Student: What surface of the target, a DUF3291 domain-containing protein from Hyellaceae, does this nanobody cover?

Target: MIASTTKYTLKEIPAFLRFAILSLKSIYQAQNSNGLIAIKIRVRDFRTLTVWESMEDMKAFRNSQAHFKALQVSDRLGFNQTHTWHTEHIPNWSEAIARINEKLAGNSQT

Starting nanobody: DVQLVESGGGLVQPGGSLRLSCAASESIYDVYAMAWYRQGPGEQRELVAVIRVGGGSNYADSVKGRFTISRDNAKNMVYLLMSNLRPEDTAVYYCNRRGAHPWGQGTQVTVSS

A model of the two together, with the target as the first chain:
Amino acid sequence: MIASTTKYTLKEIPAFLRFAILSLKSIYQAQNSNGLIAIKIRVRDFRTLTVWESMEDMKAFRNSQAHFKALQVSDRLGFNQTHTWHTEHIPNWSEAIARINEKLAGNSQT
Amino acid sequence: DVQLVESGGGLVQPGGSLRLSCAASESIYDVYAMAWYRQGPGEQRELVAVIRVGGGSNYADSVKGRFTISRDNAKNMVYLLMSNLRPEDTAVYYCNRRGAHPWGQGTQVTVSS
């Protein structure tokens, strides 16, 4: 299984409503994507956790029209921090957050 | 962790029907894709049916048109309706989150005259 978690940070407060609308569209497409095992959303801190059967399935979603369009707009409104790893179990939020935080600490680039 | 308990197996004649049930210990609605697997004697566990998070379903070719996966979100239940059963459908059937641990004990289905 492949797990992917994302933390999004808004650059500007007025962008929040547009970010929310685009996020809902991307979530809806993910829910209907092939190979999705689990999707967890944490609105309070803009985190997403997805679990996929394969890397191929995850990449097909990431390259989908709705997700690609959401990424183009989200890069103008803020920035994403993403970590992807192989897993044998469905992670909880504590594990997912620990993994991305460890990656960011080890790769403090910029 | 989500605990999953399978039930509804039994002995049935060829051409018969069974409905398997899977009880989840907590809400699975809109979070997990759910699947049924089966394992025959001396065989590897094989995927039988999947219901996606968004509600679409996929089936193994060997059961397509005969089996139907569904779920009841209010009851945290997943079902497998098996119709036109054949001796080769004899197996232990498992409900699972698409290969993720933990696995349940399964429910035995035996198709014999």
């Amino acid at each position: 299984m492949i797990a992917s978690t994302t933390k999004y940070t808004l650059k500007e407060i007025p962008a929040f409503l547009r970010f929310a609308i685009l996020s809902l569209k991307s979530i809806y497409q993910a829910q209907n994507s092939n190979g999705l095992i689990a999707i967890k959303i944490r609105v309070r801190d803009f985190r997403t956790l997805t679990v996929w059967e394969s890397m191929e399935d995850m990449k097909a979603f990431r390259n989908s029209q709705a997700h690609f369009k959401a990424l183009q707009v989200s890069d103008r409104l803020g920035f994403n921090q993403t970590h992807t790893w192989h897993t044998e179990h469905i992670p909880n939020w504590s594990e997912a957050i620990a993994r991305i935080n460890e990656k960011l600490a080890g790769n403090s680039q910029t | 962790d989500v605990q999953l308990v399978e039930s509804g197996g039994g002995l049935v004649q060829p051409g018969g029907s069974l409905r398997l049930s899977c009880a989840a210990s907590e809400s699975i609605y809109d979070v997990y894709a759910m699947a049924w697997y089966r394992q025959g004697p001396g065989e590897q566990r094989e995927l039988v049916a999947v219901i996606r998070v968004g509600g679409g379903s996929n089936y193994a070719d060997s059961v397509k048109g005969r089996f139907t996966i569904s779920r009841d979100n209010a009851k945290n239940m997943v079902y497998l309706l098996m119709s036109n059963l054949r001796p080769e459908d004899t197996a232990v059937y498992y409900c699972n989150r698409r290969g993720a641990h933990p696995w349940g004990q399964g429910t035995q289905v035996t198709v014999s005259s």

Tutor: It covers the strand from Ile37 to Lys40, the helix end and loop just before it, and nearby Met1, Glu53 and Ile90. Numbering is sequential along each chain, with no antibody scheme. Every structure and binding effect here is a prediction from modeling, not a measurement.

Student: The first design changes the nanobody's Tyr32 to Asn, Ala33 to Gly and Val53 to Arg. What does that do?

Tutor: On the target, Tyr32 rests against Ala38, Lys40 and Ile90, Ala33 touches Ile37 and hydrogen-bonds to it through the backbone, and Val53 meets Gln31, Leu36 and Ile39. The design ranks worse, with no reliable pose. Lost nonpolar packing is a plausible cause, but the substitutions can't be separated.

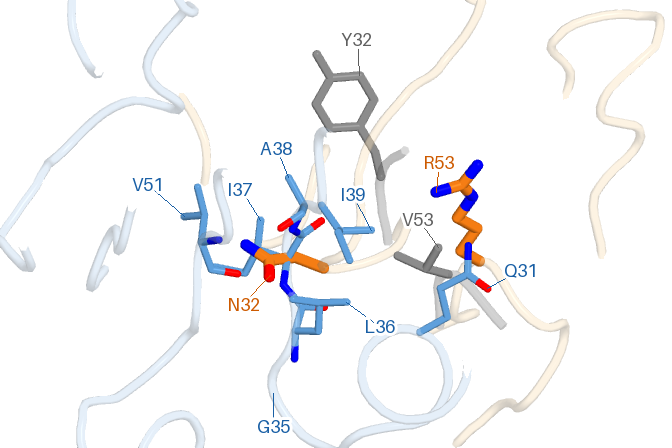
Tyr32 to Asn and Val53 to Arg, overlaid on the parent pose near target Gln31, Leu36 and Ala38, with old side chains gray, new ones orange and target residues blue. The close-ups each come from a single predicted structure, whose polar contacts are dashed; the text follows the consensus of the predictions, so the two can differ.

Student: What about Val31 to Lys with Arg52 to Asp?

Tutor: Val31, in CDR1, pairs its backbone with target Ile39 and leans on Lys40. Arg52, in CDR2, only grazes target Gln31, Asn32 and Ser33. The change is expected to reduce affinity, and the binding position becomes uncertain. The new lysine might repel Lys40, though the charge reversal at 52 could also matter.

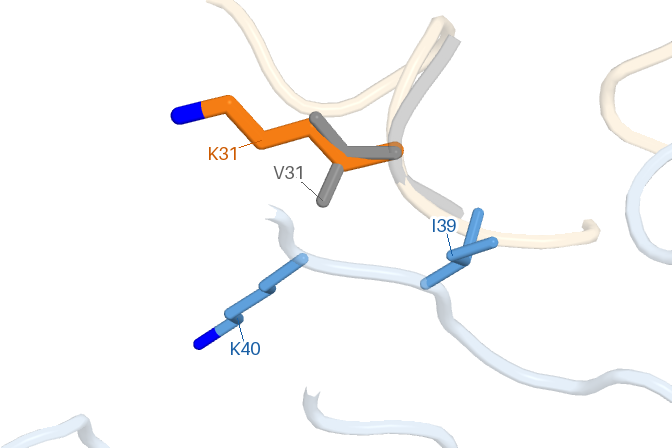
Val31 to Lys, overlaid on the parent pose beside target Ile39 and Lys40.

Student: And Ala100 to Ser alone?

Tutor: Ala100, in CDR3, sits against target Met1 and Ile90. With serine the nanobody is less likely to bind, by the model, and has no dependable pose. A hydroxyl may suit those greasy neighbors poorly. The starting nanobody remains the parent sequence, the best so far, on which each design is built.

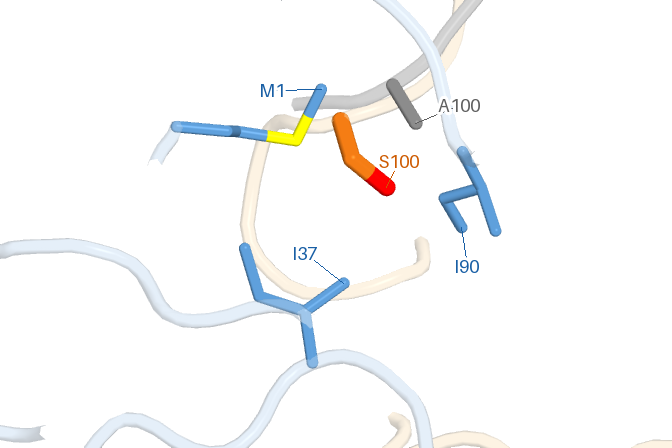
Ala100 to Ser near target Met1, Ile37 and Ile90.

Student: How do Val31 to Phe, Val53 to Ile and Gly54 to Asn fare?

Tutor: The valines lie along the target strand and the stretch before it, and Gly54 makes a backbone hydrogen bond with target Gln31. This design ranks better and becomes the parent sequence.

Phe31 keeps the backbone bond to Ile39 and now packs there instead of on Lys40. Ile53 touches Gln31 and Leu36, trading Ile39 for Ala38. Asn54 lies against Asn32 and hydrogen-bonds to Asn34 and the Ser33 backbone. The nanobody's Asp30 gains a backbone hydrogen bond to Gln31, while its Arg97 leaves Ile90 and its Ala100 leaves both Met1 and Ile90. Fuller packing and an amide suited to the polar loop probably outweigh those losses, though no substitution earns the credit alone.

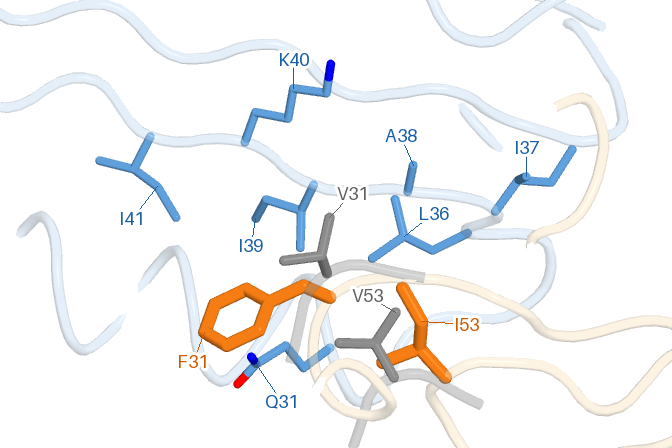
Val31 to Phe and Val53 to Ile among target Gln31, Leu36, Ala38 and Ile39.

Student: What if Phe31 goes to Ile?

Tutor: Phe31 holds target Ile39 through both packing and its backbone. Isoleucine is expected to reduce affinity sharply, and no trustworthy pose emerges. Being hydrophobic is evidently not enough. Shape may matter, but the similarly branched valine held a pose in the starting design, so the contacts don't fully explain it.

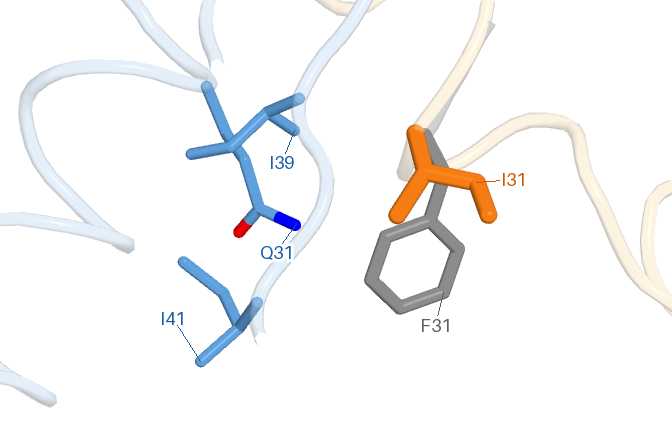
Phe31 to Ile beside target Gln31, Ile39 and Ile41.

Student: Then Phe31 to His, Ile53 to Val and Arg98 to Phe?

Tutor: Phe31 covers target Ile39, and Ile53 meets Gln31, Leu36 and Ala38. Arg98, in CDR3, lies on target Ile37 and forms a salt bridge with Glu53. The combination ranks far worse, and its placement is unresolved. Phenylalanine offers Glu53 no polar partner, but the more polar ring at 31 or the shorter chain at 53 could also contribute.

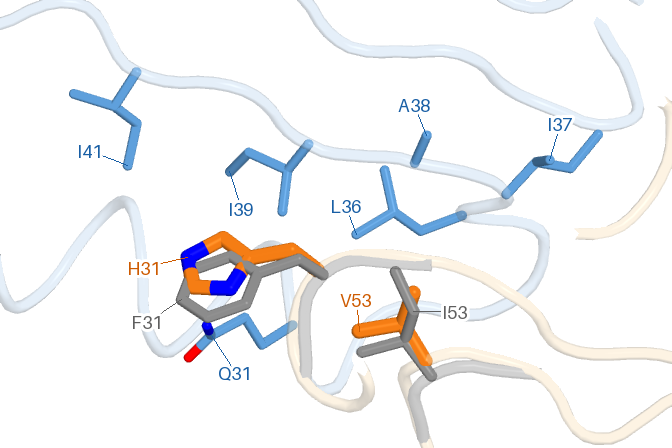
Phe31 to His and Ile53 to Val near target Leu36, Ala38 and Ile39.

Student: What happens with Ile28 to Asn, Phe31 to Asn and Arg52 to Tyr?

Tutor: Ile28 has no lasting contact with the target, Phe31 sits on Ile39, and Arg52 now just brushes Gly35 and Leu36. By the model, this design is less likely to bind, so it is set aside. It does keep a pose. Asn28 stays clear of the target, Asn31 retains the backbone bond and packing with Ile39, and Tyr52 touches Gly35 and Glu53, hydrogen-bonding to the latter. Asp30 loses its bond to Gln31. That loss or the missing ring at 31 may be the cost.

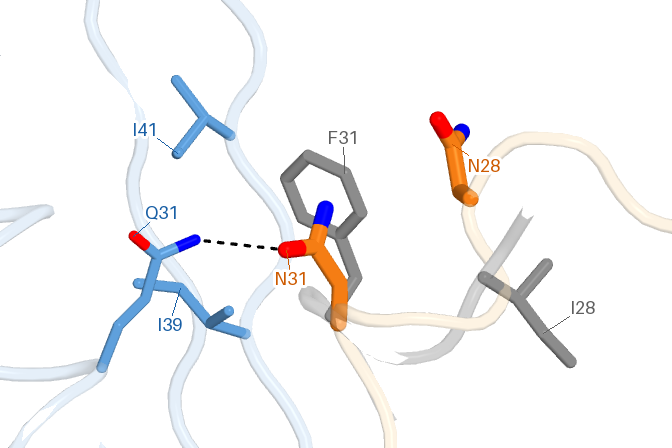
Phe31 to Asn and Ile28 to Asn, with target Gln31, Ile39 and Ile41.

Student: How about Ala33 to Trp, Ile53 to Ser and Arg98 to Leu?

Tutor: Ala33 and Arg98 both touch target Ile37, Arg98 also pairs with Glu53, and Ile53 rests by Leu36 and Ala38. A large drop in affinity is predicted, with no clear binding arrangement. Tryptophan may crowd the strand, serine offers less packing, and leucine cannot form the salt bridge. Any of these could be responsible.

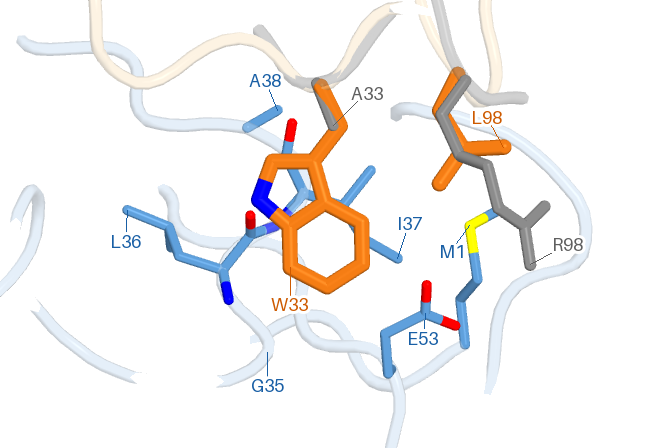
Ala33 to Trp and Arg98 to Leu, overlaid on the parent pose near target Ile37 and Glu53.

Student: And Tyr32 to Ile with Ile53 to Trp?

Tutor: Tyr32 spans target Ala38, Lys40 and Ile90, while Ile53 fits against Gln31, Leu36 and Ala38. This pair ranks much worse and cannot be placed with confidence. Isoleucine may lack the ring's reach, or tryptophan may be too large for its spot.

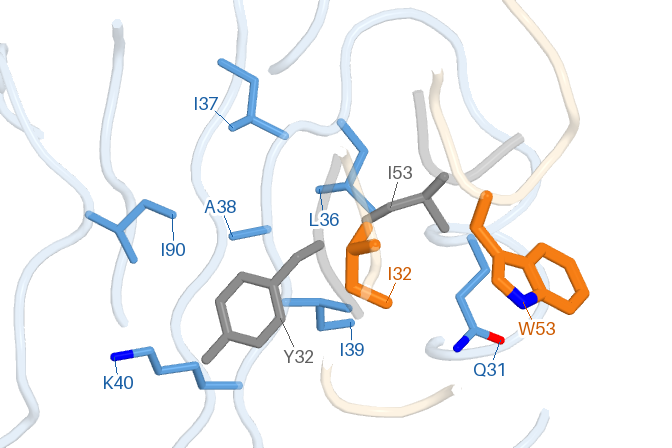
Tyr32 to Ile and Ile53 to Trp, overlaid on the parent pose around target Leu36, Ala38, Lys40 and Ile90.

Student: What comes of Gly56 to Lys and Arg98 to Tyr?

Tutor: Gly56, in CDR2, makes no regular contact, while Arg98 has its hold on target Ile37 and Glu53. The pair is expected to enhance affinity, and both substitutions enter the parent sequence. Lys56 hydrogen-bonds to target Asn34. Tyr98 still packs on Ile37, and the nanobody's Arg52 takes over the salt bridge with Glu53. The design may gain by reaching further along the loop without leaving that carboxylate unpaired, though each substitution's share is unknown.

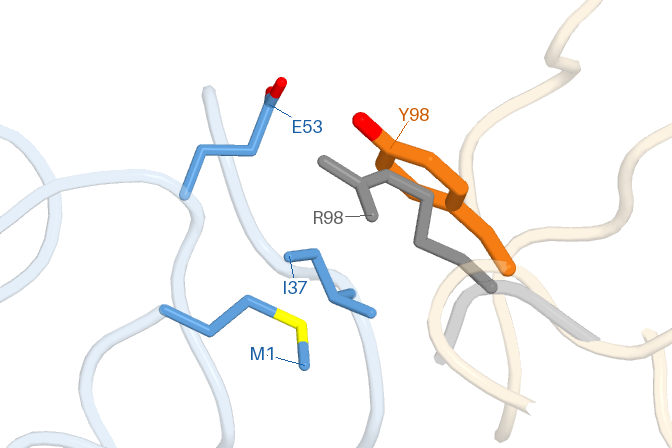
Arg98 to Tyr near target Met1, Ile37 and Glu53.

Student: What about Phe31 to Ile, Arg52 to Asn and Asn54 to Tyr?

Tutor: Phe31 lies on target Ile39, Arg52 pairs with Glu53, and Asn54 engages the loop from Asn32 to Asn34. The model makes this design far less likely to bind and settles on no pose. Ile31 was already costly alone, so giving up the salt bridge and the amide at 54 may or may not add to the damage.

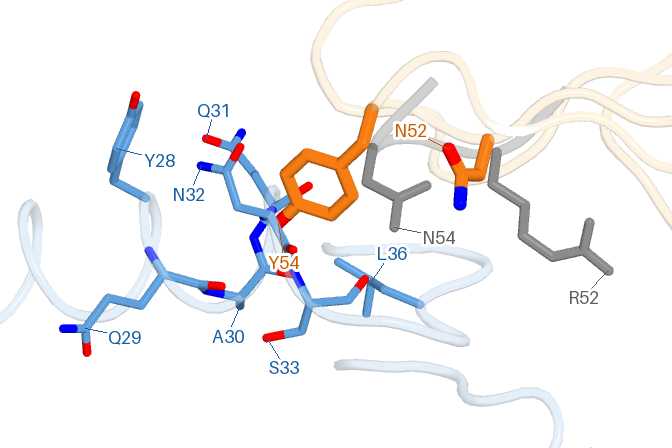
Asn54 to Tyr and Arg52 to Asn, overlaid on the parent pose near target Gln31, Asn32 and Ser33.

Student: And Arg52 to Tyr by itself?

Tutor: Arg52 rests against target Glu53 and forms the salt bridge. Tyrosine ranks far better and is carried into the parent sequence. Its ring packs on Gly35, and it hydrogen-bonds to Glu53. Tyr98 now also touches and hydrogen-bonds to Glu53, and Asn54 gains packing on Ser33. Glycine has no side chain, so a flat ring can probably lie close while the tyrosine hydroxyls satisfy the carboxylate. Tyr52's earlier appearance in a lower-ranked design may therefore reflect its companion substitutions, or the different parent sequence.

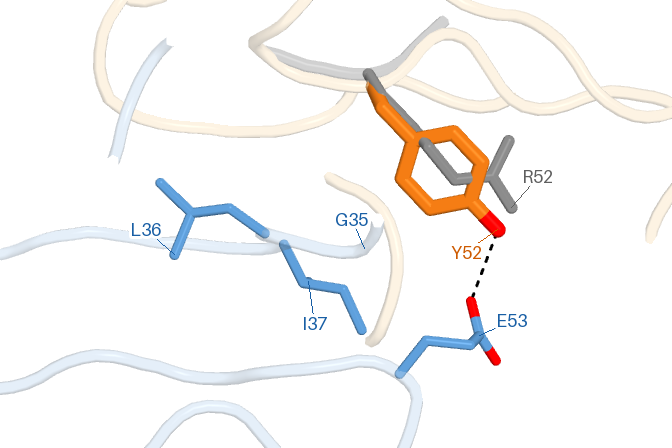
Arg52 to Tyr beside target Gly35, Leu36, Ile37 and Glu53.

Student: What does Ala33 to Leu do?

Tutor: Ala33, in CDR1, touches target Ile37 where their backbones hydrogen-bond. Leucine is expected to reduce affinity greatly, and leaves the pose in doubt. With the backbones so close, there is probably room for little more than a methyl group.

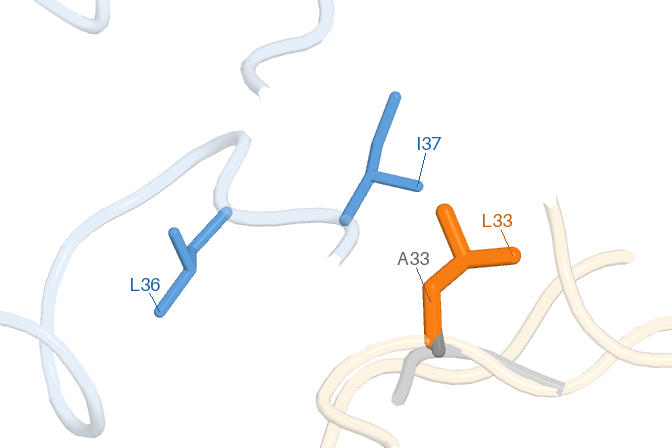
Ala33 to Leu, overlaid on the parent pose by target Leu36 and Ile37.

Student: How does the model treat Phe31 to Ile, Tyr52 to Asp and Tyr98 to Trp?

Tutor: Phe31 meets target Ile39, and the tyrosines both bond to Glu53 while covering Gly35 and Ile37. The design ranks far worse, without a credible pose. Aspartate could repel Glu53 and tryptophan lacks the hydroxyl, but Ile31 might account for the fall by itself.

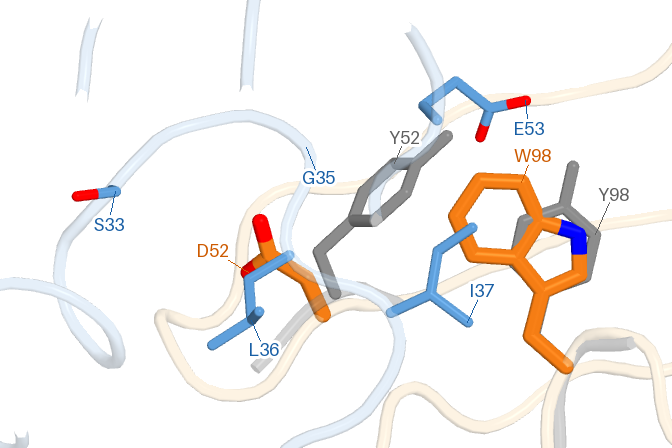
Tyr98 to Trp and Tyr52 to Asp, overlaid on the parent pose near target Gly35, Ile37 and Glu53.

Student: And Phe31 to Ile with Tyr98 to Gly?

Tutor: Phe31 packs on target Ile39, and Tyr98 links Ile37 with Glu53. Binding is much less likely, by the model, and the arrangement is undetermined. Glycine strips away both ring and hydroxyl, which probably hurts, although Ile31 again obscures its effect.

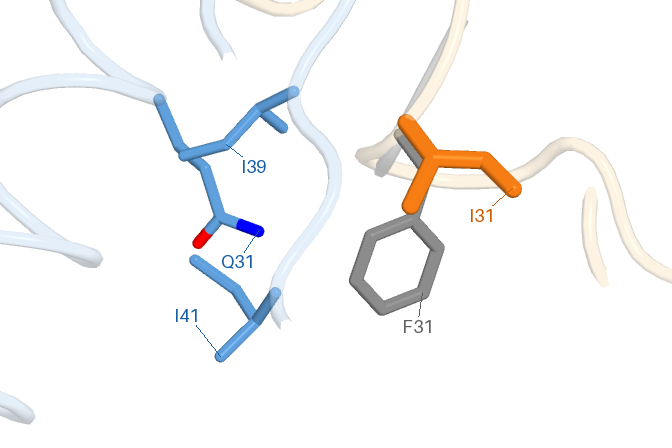
Phe31 to Ile near target Gln31, Ile39 and Ile41.

Student: What about Ala33 to Tyr?

Tutor: Ala33 still has its packing and backbone bond with target Ile37. Tyrosine is expected to reduce affinity steeply, and the model finds no convincing fit. As with leucine, crowding is the likely reason.

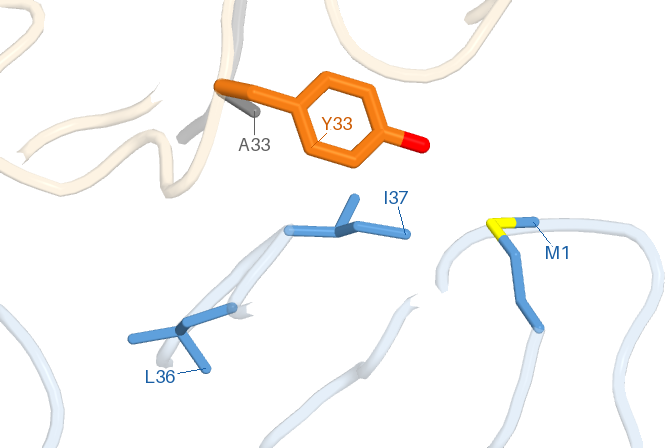
Ala33 to Tyr, overlaid on the parent pose near target Met1, Leu36 and Ile37.

Student: Which design is best overall?

Tutor: The one carrying Val31 to Phe, Arg52 to Tyr, Val53 to Ile, Gly54 to Asn, Gly56 to Lys and Arg98 to Tyr. It ranks far better than the start, and its interface is predicted with confidence.

Final nanobody: DVQLVESGGGLVQPGGSLRLSCAASESIYDFYAMAWYRQGPGEQRELVAVIYINGKSNYADSVKGRFTISRDNAKNMVYLLMSNLRPEDTAVYYCNRYGAHPWGQGTQVTVSS

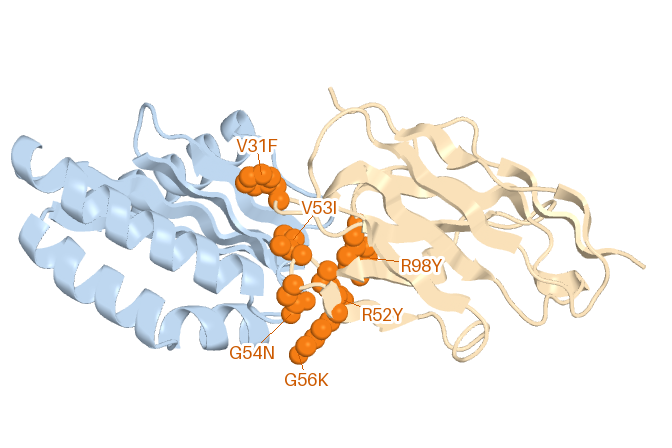
The final complex, with the target pale blue, the nanobody pale orange and side chains that differ from the start as orange spheres.

Student: So what does this target want from a binder?

Tutor: The predictions favor CDR1 backbone pairing with target Ile37 and Ile39, with Phe31 on Ile39, Tyr32 across Ala38, Lys40 and Ile90, and a small Ala33. They favor a medium-sized hydrophobic residue such as Ile53 by Leu36, and polar Asn54 and Lys56 along the loop around Asn34. Target Glu53 is best served by the nanobody's Tyr52 and Tyr98, whose rings also cover Gly35 and Ile37.

The clearest things to avoid are bulk at nanobody position 33 and isoleucine at 31, along with serine at 100 in the starting design. Aspartate at 52, replacing Tyr32, and very large or polar residues at 53 also look unfavorable, though those appear only alongside other substitutions.